The target was a bacterial DUF465 domain-containing protein.

Target sequence: MESEIREKIIGELIASNFEYKRLHKEHGDLEEKITALDKQRHLSPEDERLRKELQKKKLSGKDMMEKMVSKQIAAR

Starting antibody Fv (each chain numbered sequentially; H: marks heavy-chain and L: light-chain residues, and target residues have no prefix): VH: QVQLVQSGAELKKPGASVKLSCKASGYTVTHYFMSWVKQATGQGLEWIGEIAFSVGAAYYNEKFKGRATLTADKSTSTAYMELRSLRSEDSAVYFCAREGAREPFDIWGTGTTVTVSS VL: DIQMTQSPSSLSASVGDRVTITCKASDHINGYLAWYQQKPGQAPRLLISGASTLQTGVPSRFSGSGTGKDYTLTISSLQPEDFATYYCQQDISNPLTFGGGTKVEIK

This is the structural model for those sequences.
């Protein structure tokens, strides 16, 4: 299955590619921060702006990781 | 409150195996890696390896590859380290540590003492 | 593998002294360096990440600096509670590696 090949390639990238490993860890850090904000009953305008900024960074990092995975799959 | 609770002390004979646990609480485990670090009595710190909870992939210091096995159970938020073919030089305190991108090893477990004696 | 050479291995200093601990990497680590404090019977505590970023709750007398291969931890005015062993660690490449440690003793 394509998803099983994808998970294997992700594991390989984490092991062998420092930039991918760092992007993967940063994505987790960003998700944890967003989760913490989403637990607040009321977000200040400052916190709403922060949440938006964090989501933008998360999407950008995800796009970079997706390109690296696609490149690795193609190189197979 | 973020914490890592490690299993209790182990006394083993040479040639045996040990499996240590590290239970995480207070955060989403799939957002981080878990590292394992060895410290023999009066000695420095030595990285054993890491596991990504998100995909279950583990990566080892070559010194421990073949003897160490890292696993993780997302449903119980618990990481495990198994060390096989124990020798006296494996006597040490073994720590688990949360590994993030910007703050490596920001949360540590209290350590598990493993004593290997004949 | 990147080896981390830490010096000195031990030192004795008086309360109020400025203490400097150095850490040299065998290859460029581009600021991917952490400093830990460890007291007897305890787990290490992260003091500084990214060579110079002080962790929450760490006193401002601790500071880190450096670039490339050469990094420094400074305690500007040593306090009695700073008796500990200090470790540097690179986190740029696997295997992650630590310095040999610097034991700081208070005279």
């Amino acid at each position: 299955m394509e998803s099983e090949i994808r998970e294997k390639i992700i594991g390989e990238l984490i092991a062998s590619n420092f930039e991918y490993k760092r992007l993967h860890k940063e994505h987790g850090d960003l998700e944890e921060k967003i989760t913490a904000l989403d637990k607040q009953r009321h977000l200040s305008p400052e916190d709403e702006r922060l949440r938006k900024e964090l989501q933008k960074k998360k999407l950008s990092g995800k796009d970079m990781m997706e390109k690296m995975v696609s490149k690795q799959i193609a190189a197979r | 409150q973020v914490q890592l609770v490690q299993s209790g002390a182990e006394l083993k004979k040479p040639g045996a195996s040990v499996k240590l646990s590290c239970k995480a609480s207070g955060y989403t485990v799939t957002h981080y890696f878990m590292s394992w670090v060895k410290q023999a009595t009066g000695q420095g710190l030595e990285w054993i390896g890491e596991i990504a909870f998100s995909v279950g992939a583990a990566y080892y210091n070559e010194k421990f590859k073949g003897r160490a096995t890292l696993t993780a159970d997302k449903s119980t938020s618990t990481a495990y380290m198994e060390l096989r073919s124990l020798r006296s030089e494996d006597s040490a305190v073994y720590f688990c540590a949360r590994e993030g991108a910007r703050e490596p090893f920001d949360i540590w477990g209290t350590g598990t003492t493993v004593t290997v004696s004949s | 593998d990147i080896q981390m050479t830490q010096s000195p291995s031990s030192l004795s200093a008086s309360v109020g002294d400025r203490v400097t601990i150095t850490c040299k990497a065998s290859d460029h680590i581009n600021g991917y360096l952490a400093w830990y404090q460890q007291k007897p019977g305890q787990a290490p505590r992260l003091l500084i990440s990214g060579a110079s970023t002080l962790q929450t709750g760490v006193p401002s007398r601790f500071s880190g600096s450096g670039t490339g291969k050469d990094y420094t931890l400074t305690i500007s005015s040593l306090q009695p509670e700073d008796f500990a062993t200090y470790y540097c660690q690179q986190d740029i490449s696997n295997p992650l590696t630590f310095g040999g440690g610097t034991k700081v003793e208070i005279k």

All structures and effects described here came from computational prediction, not measurement, and real binding may differ.

In trial 1, H:A101M made predicted affinity much lower than that of the starting design. The CDR-H3 alanine had rested against target K25 and E26 while its backbone hydrogen-bonded to D29. With methionine, the model found no reliable binding arrangement, possibly because the longer side chain did not fit so close to the helix. The starting design remained the current lead.

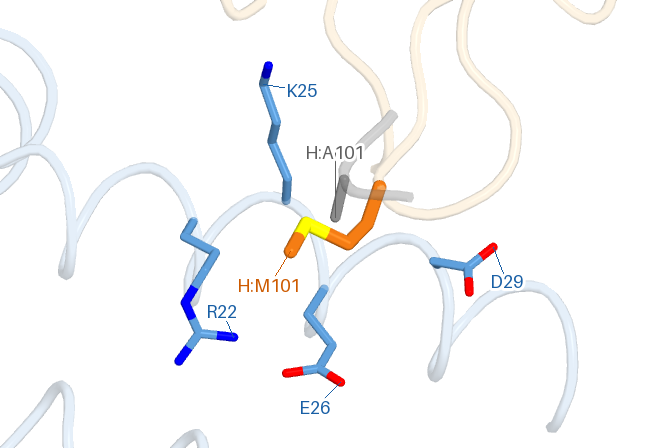
H:A101M is shown with the old side chain in gray, the new one in orange and target R22, K25, E26 and D29 in blue. In every panel, a dashed line is a polar contact in that particular model; the text goes by what most predictions agree on, which may be fewer bonds.

Trial 2, L:L96Y in CDR-L3, was predicted to improve binding. Leucine had made no consistent contact, whereas tyrosine lay against target F18 and hydrogen-bonded to K21 and K25. Its longer reach and a hydroxyl able to accept hydrogen bonds from lysines probably outweighed the loss of a hydrogen bond between H:H31 and target E31. The variant became the current lead.

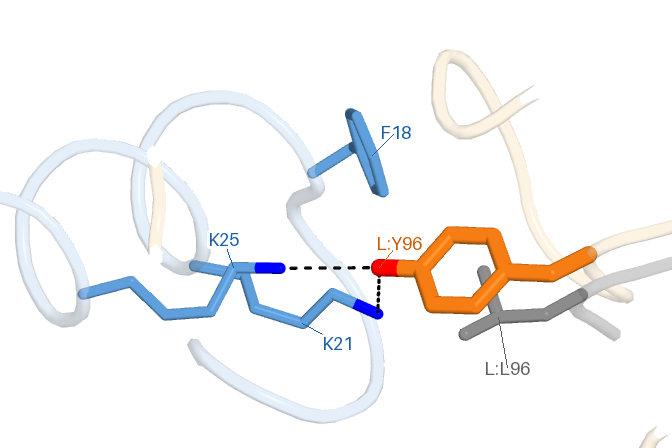
L:L96Y is shown with target F18, K21 and K25.

Trial 3 introduced H:A57S in CDR-H2 and gave a large predicted loss. Alanine had sat against target G11, and the serine variant could not be placed with confidence. Because glycine lets a partner approach the helix backbone closely, there may have been neither room nor a bonding partner for a hydroxyl. Alanine was kept.

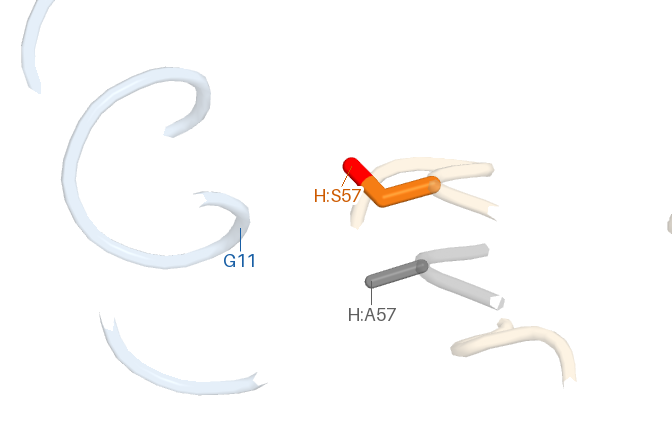
H:A57S is shown beside target G11.

With H:F33I in trial 4, the antibody was far less likely to bind, by the model. This CDR-H1 phenylalanine had nestled among target I14, K21, H24 and K25. Isoleucine left the binding geometry uncertain, suggesting that a shorter, branched side chain could not replace the broad face of the ring. The change was dropped.

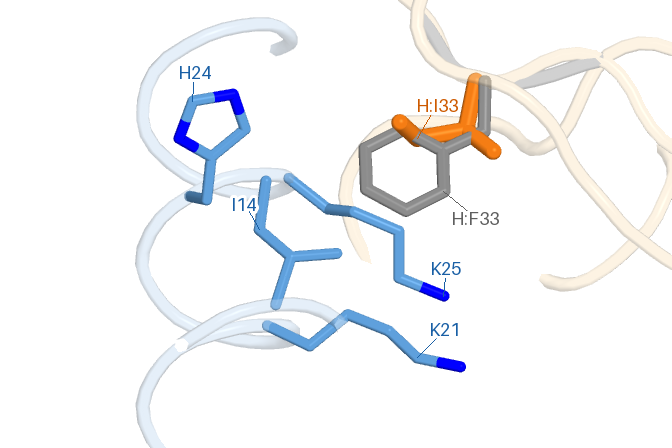
H:F33I is overlaid on the earlier design's pose, with target I14, K21, H24 and K25.

In trial 5, L:I92Y left predicted affinity essentially unchanged. The CDR-L3 isoleucine had only grazed target F18 and R22, and tyrosine formed no lasting contact. The position seemed to contribute little with either residue, and the current lead retained isoleucine.

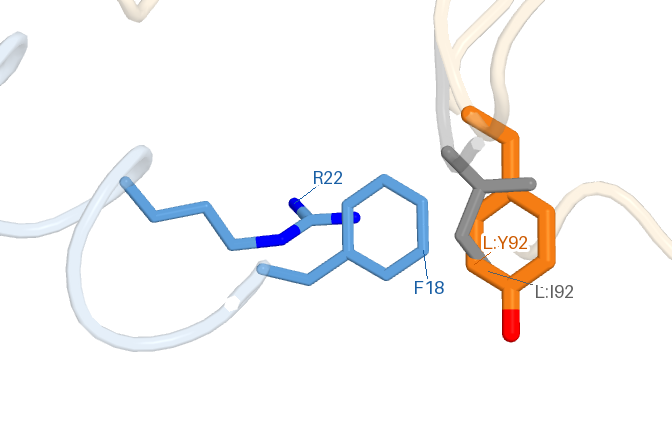
L:I92Y is shown with target F18 and R22.

Trial 6 tested H:F33W, and predicted affinity decreased sharply. In place of phenylalanine's contacts with target I14, K21, H24 and K25, no dependable complex emerged. Together with the isoleucine result, this implied that size and shape mattered here, since tryptophan preserved aromatic character but added bulk. Phenylalanine stayed.

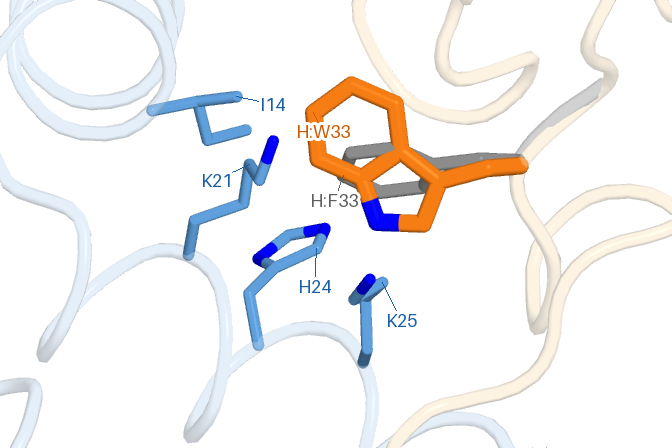
H:F33W is overlaid on the earlier design's pose, with target I14, K21, H24 and K25.

Trial 7, H:Y32R in CDR-H1, produced a large predicted gain. Tyrosine had leaned on target E32, whereas arginine formed a salt bridge with D29, and its positive charge likely suited this acidic stretch of helix. Elsewhere, H:Y59 gained a hydrogen bond to the backbone of target G11 and contact with I14. The gain came even though H:E103 now lay near the similarly charged D29, H:F33 lost contact with K21 and H:A57 with G11. The change joined L:L96Y in the current lead.

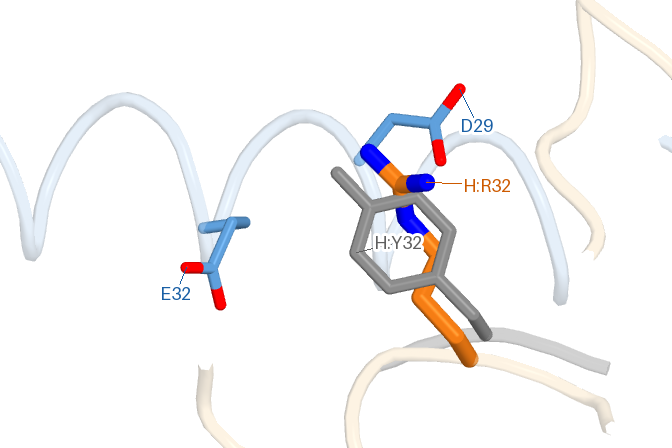
H:Y32R is shown with target D29 and E32.

In trial 8, H:A101K was predicted to impair binding severely. Alanine's contacts with target K25 and E26 and its backbone hydrogen bond to D29 gave way to a poorly defined complex. Lysine could in principle have paired with the nearby acids, but the similar result with methionine pointed to a lack of space. The current lead was unchanged.

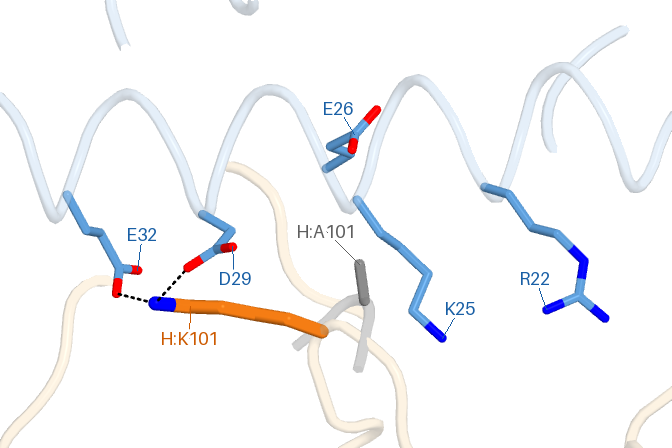
H:A101K is shown with target R22, K25, E26, D29 and E32.

Trial 9 made the CDR-H2 change H:V55F, for which predicted affinity was much lower. Valine had formed a hydrophobic contact with target I10, while the phenylalanine variant had no trustworthy placement. The rigid ring was perhaps too large for this spot, and it was not adopted.

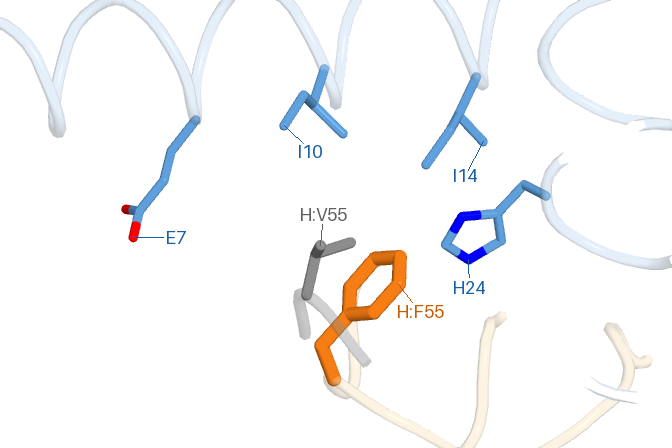
H:V55F is shown with target E7, I10, I14 and H24.

In trial 10, H:S54W brought a large predicted loss. The CDR-H2 serine had only brushed target H24, yet with tryptophan the model could not settle on a binding mode. A light contact apparently did not mean that there was free space to fill. Serine was retained.

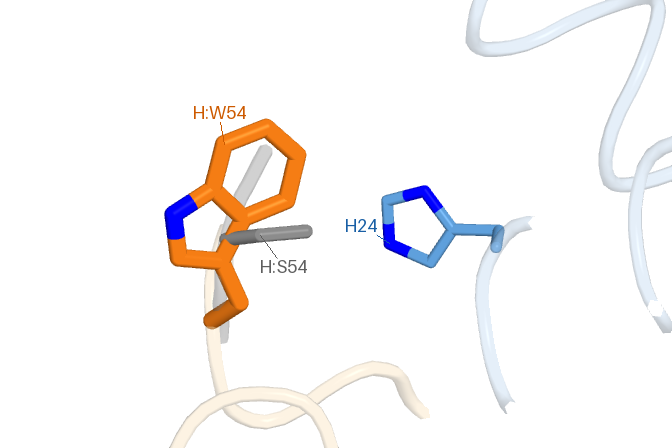
H:S54W is shown beside target H24.

Trial 11, H:Y27W in CDR-H1, decreased predicted affinity. Either ring made only marginal contact with target E32, but the neighboring contacts shifted. H:T28 lost its backbone hydrogen bond to E32, and H:H31 moved from target G28 and E31 to target H24 and H27. Although H:R32 gained packing against D29, the larger ring may have disturbed how the loop sat on the helix. The change was discarded.

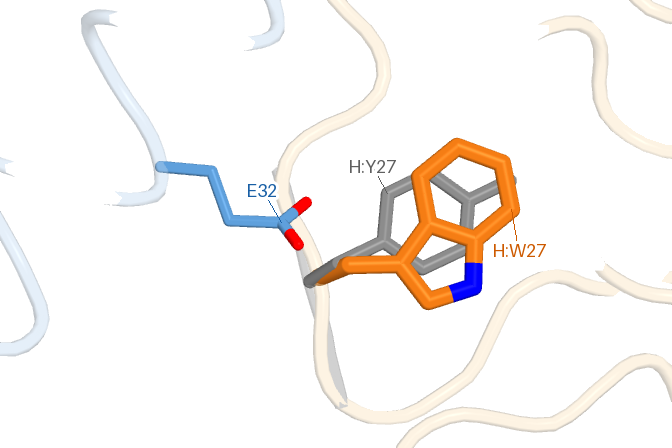
H:Y27W is shown beside target E32.

With H:V55I in trial 12, predicted affinity was higher. Where valine had touched target I10, isoleucine lay against E7. In addition, H:E50 gained a salt bridge with target K25, and H:Y59 settled against G11. An extra methylene may have improved the seating of CDR-H2 without the bulk of phenylalanine. The change was carried forward with L:L96Y and H:Y32R.

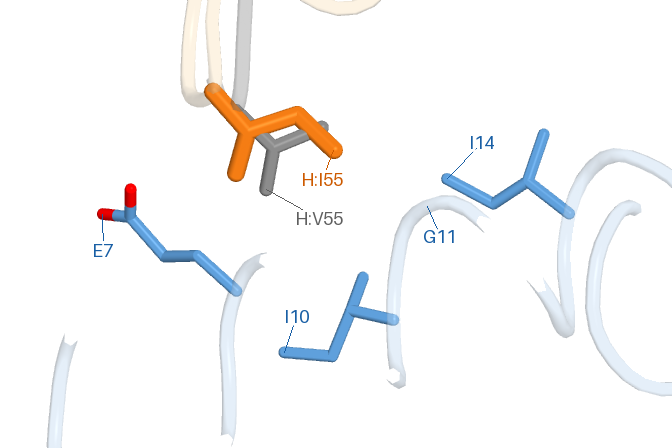
H:V55I is shown with target E7, I10, G11 and I14.

Trial 13 tested H:I55S, which made the antibody much less likely to bind, by the model. Isoleucine had contacted target E7, but no convincing complex was found with the small, polar serine. Taken together, the variants at this position suggested a need for a medium-sized aliphatic side chain. Isoleucine remained in the current lead.

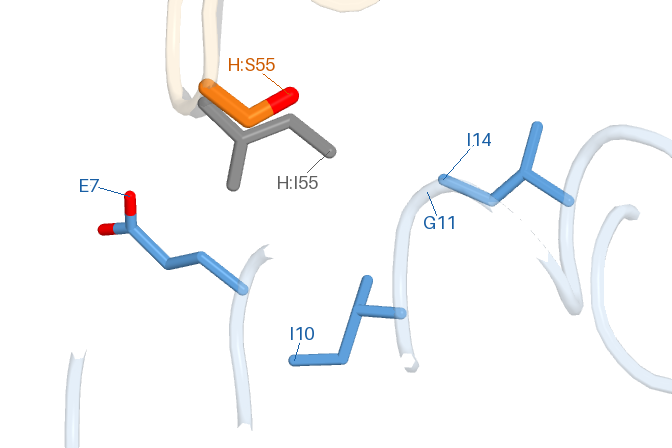
H:I55S is overlaid on the earlier design's pose, with target E7, I10, G11 and I14.

In trial 14, H:Y27T was predicted to impair binding. Threonine hydrogen-bonded to target E32, which tyrosine had scarcely reached, but the backbone bond from H:T28 to E32 disappeared. H:H31 again exchanged packing on target G28 and E31 for target H24 and H27, this time gaining a hydrogen bond to E31. Since larger and smaller replacements caused similar shifts, tyrosine probably supported the loop's shape, and it was kept.

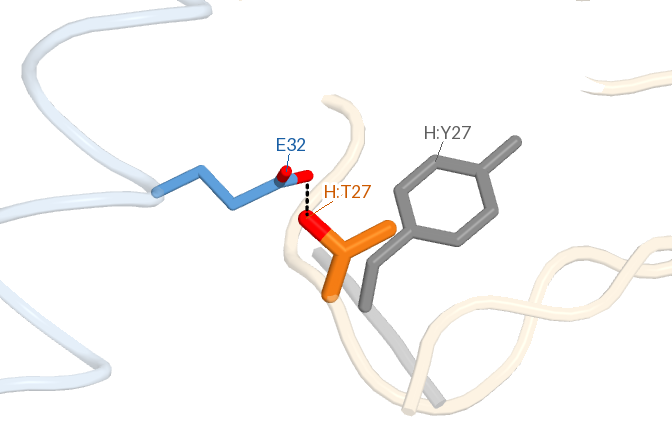
H:Y27T is shown beside target E32.

Trial 15, H:E50T in CDR-H2, resulted in a predicted loss. Glutamate had formed salt bridges with target K21 and K25, whereas the short, neutral threonine made no persistent contact. K21 found new partners in H:F33, H:Y59 and H:E99, but H:Y59 lost its hold on G11 and H:A101 its contact with K25. The rearrangement seemingly did not make up for the missing negative charge, and glutamate stayed.

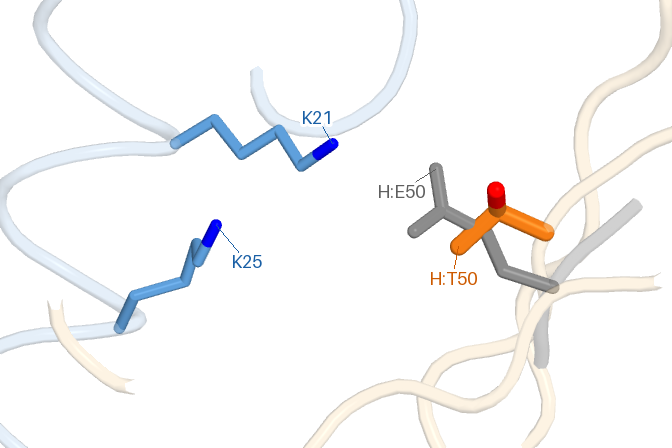
H:E50T is shown with target K21 and K25.

After the CDR-H1 change H:T28S in trial 16, predicted affinity was lower. The threonine backbone had hydrogen-bonded to target E32, while serine did not engage the target consistently. H:H31 lost its contacts with G28 and E32 and met target H27, and H:R32 gained a salt bridge with E32 and a hydrogen bond to the G28 backbone. Threonine's branching may have helped hold the backbone in position. The change was not kept.

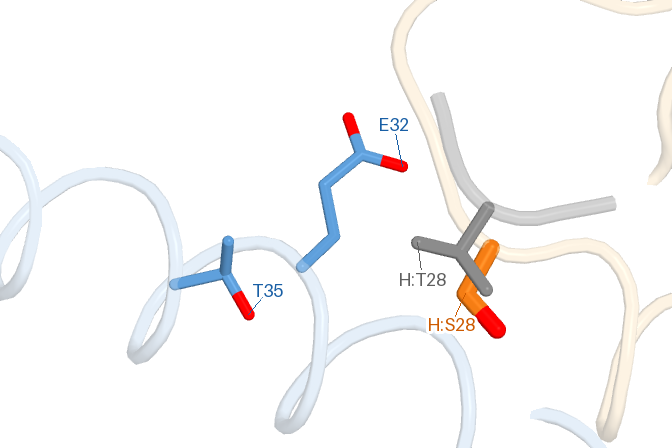
H:T28S is shown with target E32 and T35.

In trial 17, H:S54L greatly decreased predicted affinity. Leucine pressed against target H24 more fully than serine had, but H:T28 lost its backbone bond to E32 and H:H31 its packing against G28 and E31. New contacts, including a salt bridge from H:R32 to E32, did not appear to compensate. As with tryptophan, added bulk may have displaced the antibody, and the current lead kept serine.

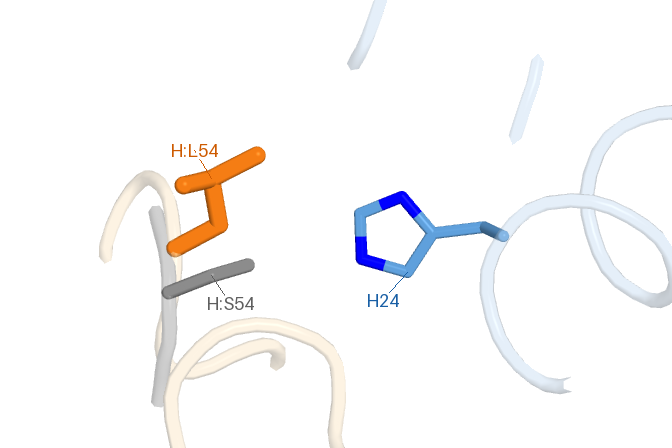
H:S54L is shown beside target H24.

Trial 18 repeated H:F33I, now alongside H:Y32R and H:V55I, and gave a large predicted loss. Isoleucine kept contact with target H24 and K25 and added K21, but no longer reached I14. H:T28 lost its bond to E32, and H:H31 slid from G28 and E31 toward target H27 as H:R32 took up G28. The phenylalanine ring plausibly anchored CDR-H1 by reaching across to I14. The change was rejected.

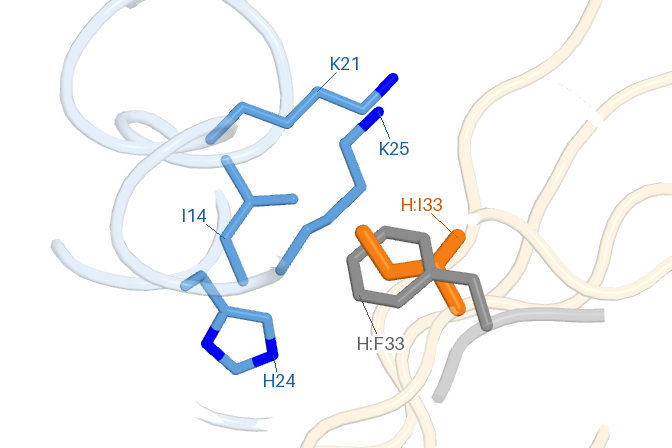
H:F33I is shown with target I14, K21, H24 and K25.

The best design overall came from trial 12 and combined L:L96Y, H:Y32R and H:V55I. Its predicted affinity was much higher than that of the starting design, and its interface was modelled with confidence.

Final sequence: VH: QVQLVQSGAELKKPGASVKLSCKASGYTVTHRFMSWVKQATGQGLEWIGEIAFSIGAAYYNEKFKGRATLTADKSTSTAYMELRSLRSEDSAVYFCAREGAREPFDIWGTGTTVTVSS VL: DIQMTQSPSSLSASVGDRVTITCKASDHINGYLAWYQQKPGQAPRLLISGASTLQTGVPSRFSGSGTGKDYTLTISSLQPEDFATYYCQQDISNPYTFGGGTKVEIK

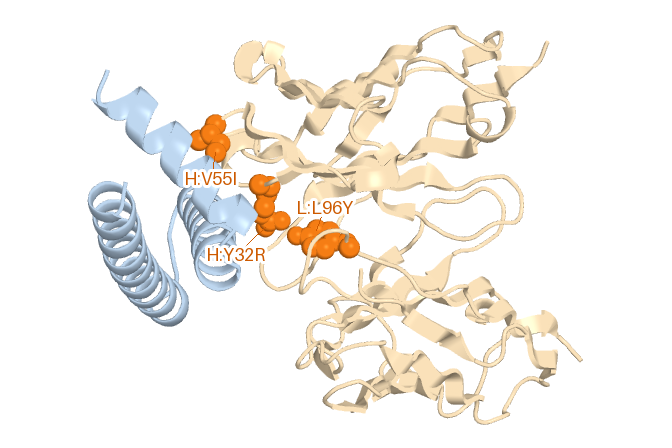
The whole final complex is shown with the target in pale blue, the binder in pale orange and the side chains that differ from the start as orange spheres.

Overall, the predictions favored a binder that matched the charges along the target's helical surface. Target K21 and K25 were best met by acids and hydrogen-bond acceptors, namely glutamate at H:50 and tyrosine at L:96, while acidic D29 was best met by arginine at H:32. Packing favored phenylalanine at H:33, against target I14, H24 and K25, and a medium aliphatic residue at H:55, preferably isoleucine. Positions that were never varied also lined the interface: H:Y59 lay on target G11, I14 and A15, L:Y32 lay on F18 and R22, and H:E99, H:R102 and L:D91 paired with K25, E26 and R22, respectively.

The predictions also favored keeping H:S54, H:A57 and H:A101 small, and preserving H:Y27 and H:T28, which appeared to hold CDR-H1 against target G28, E31 and E32. They disfavored long or bulky side chains at H:54 and H:101, serine at H:55 or H:57, phenylalanine at H:55, a larger or smaller hydrophobe at H:33, removal of the charge at H:50, and new local contacts that came at the expense of the CDR-H1 fit.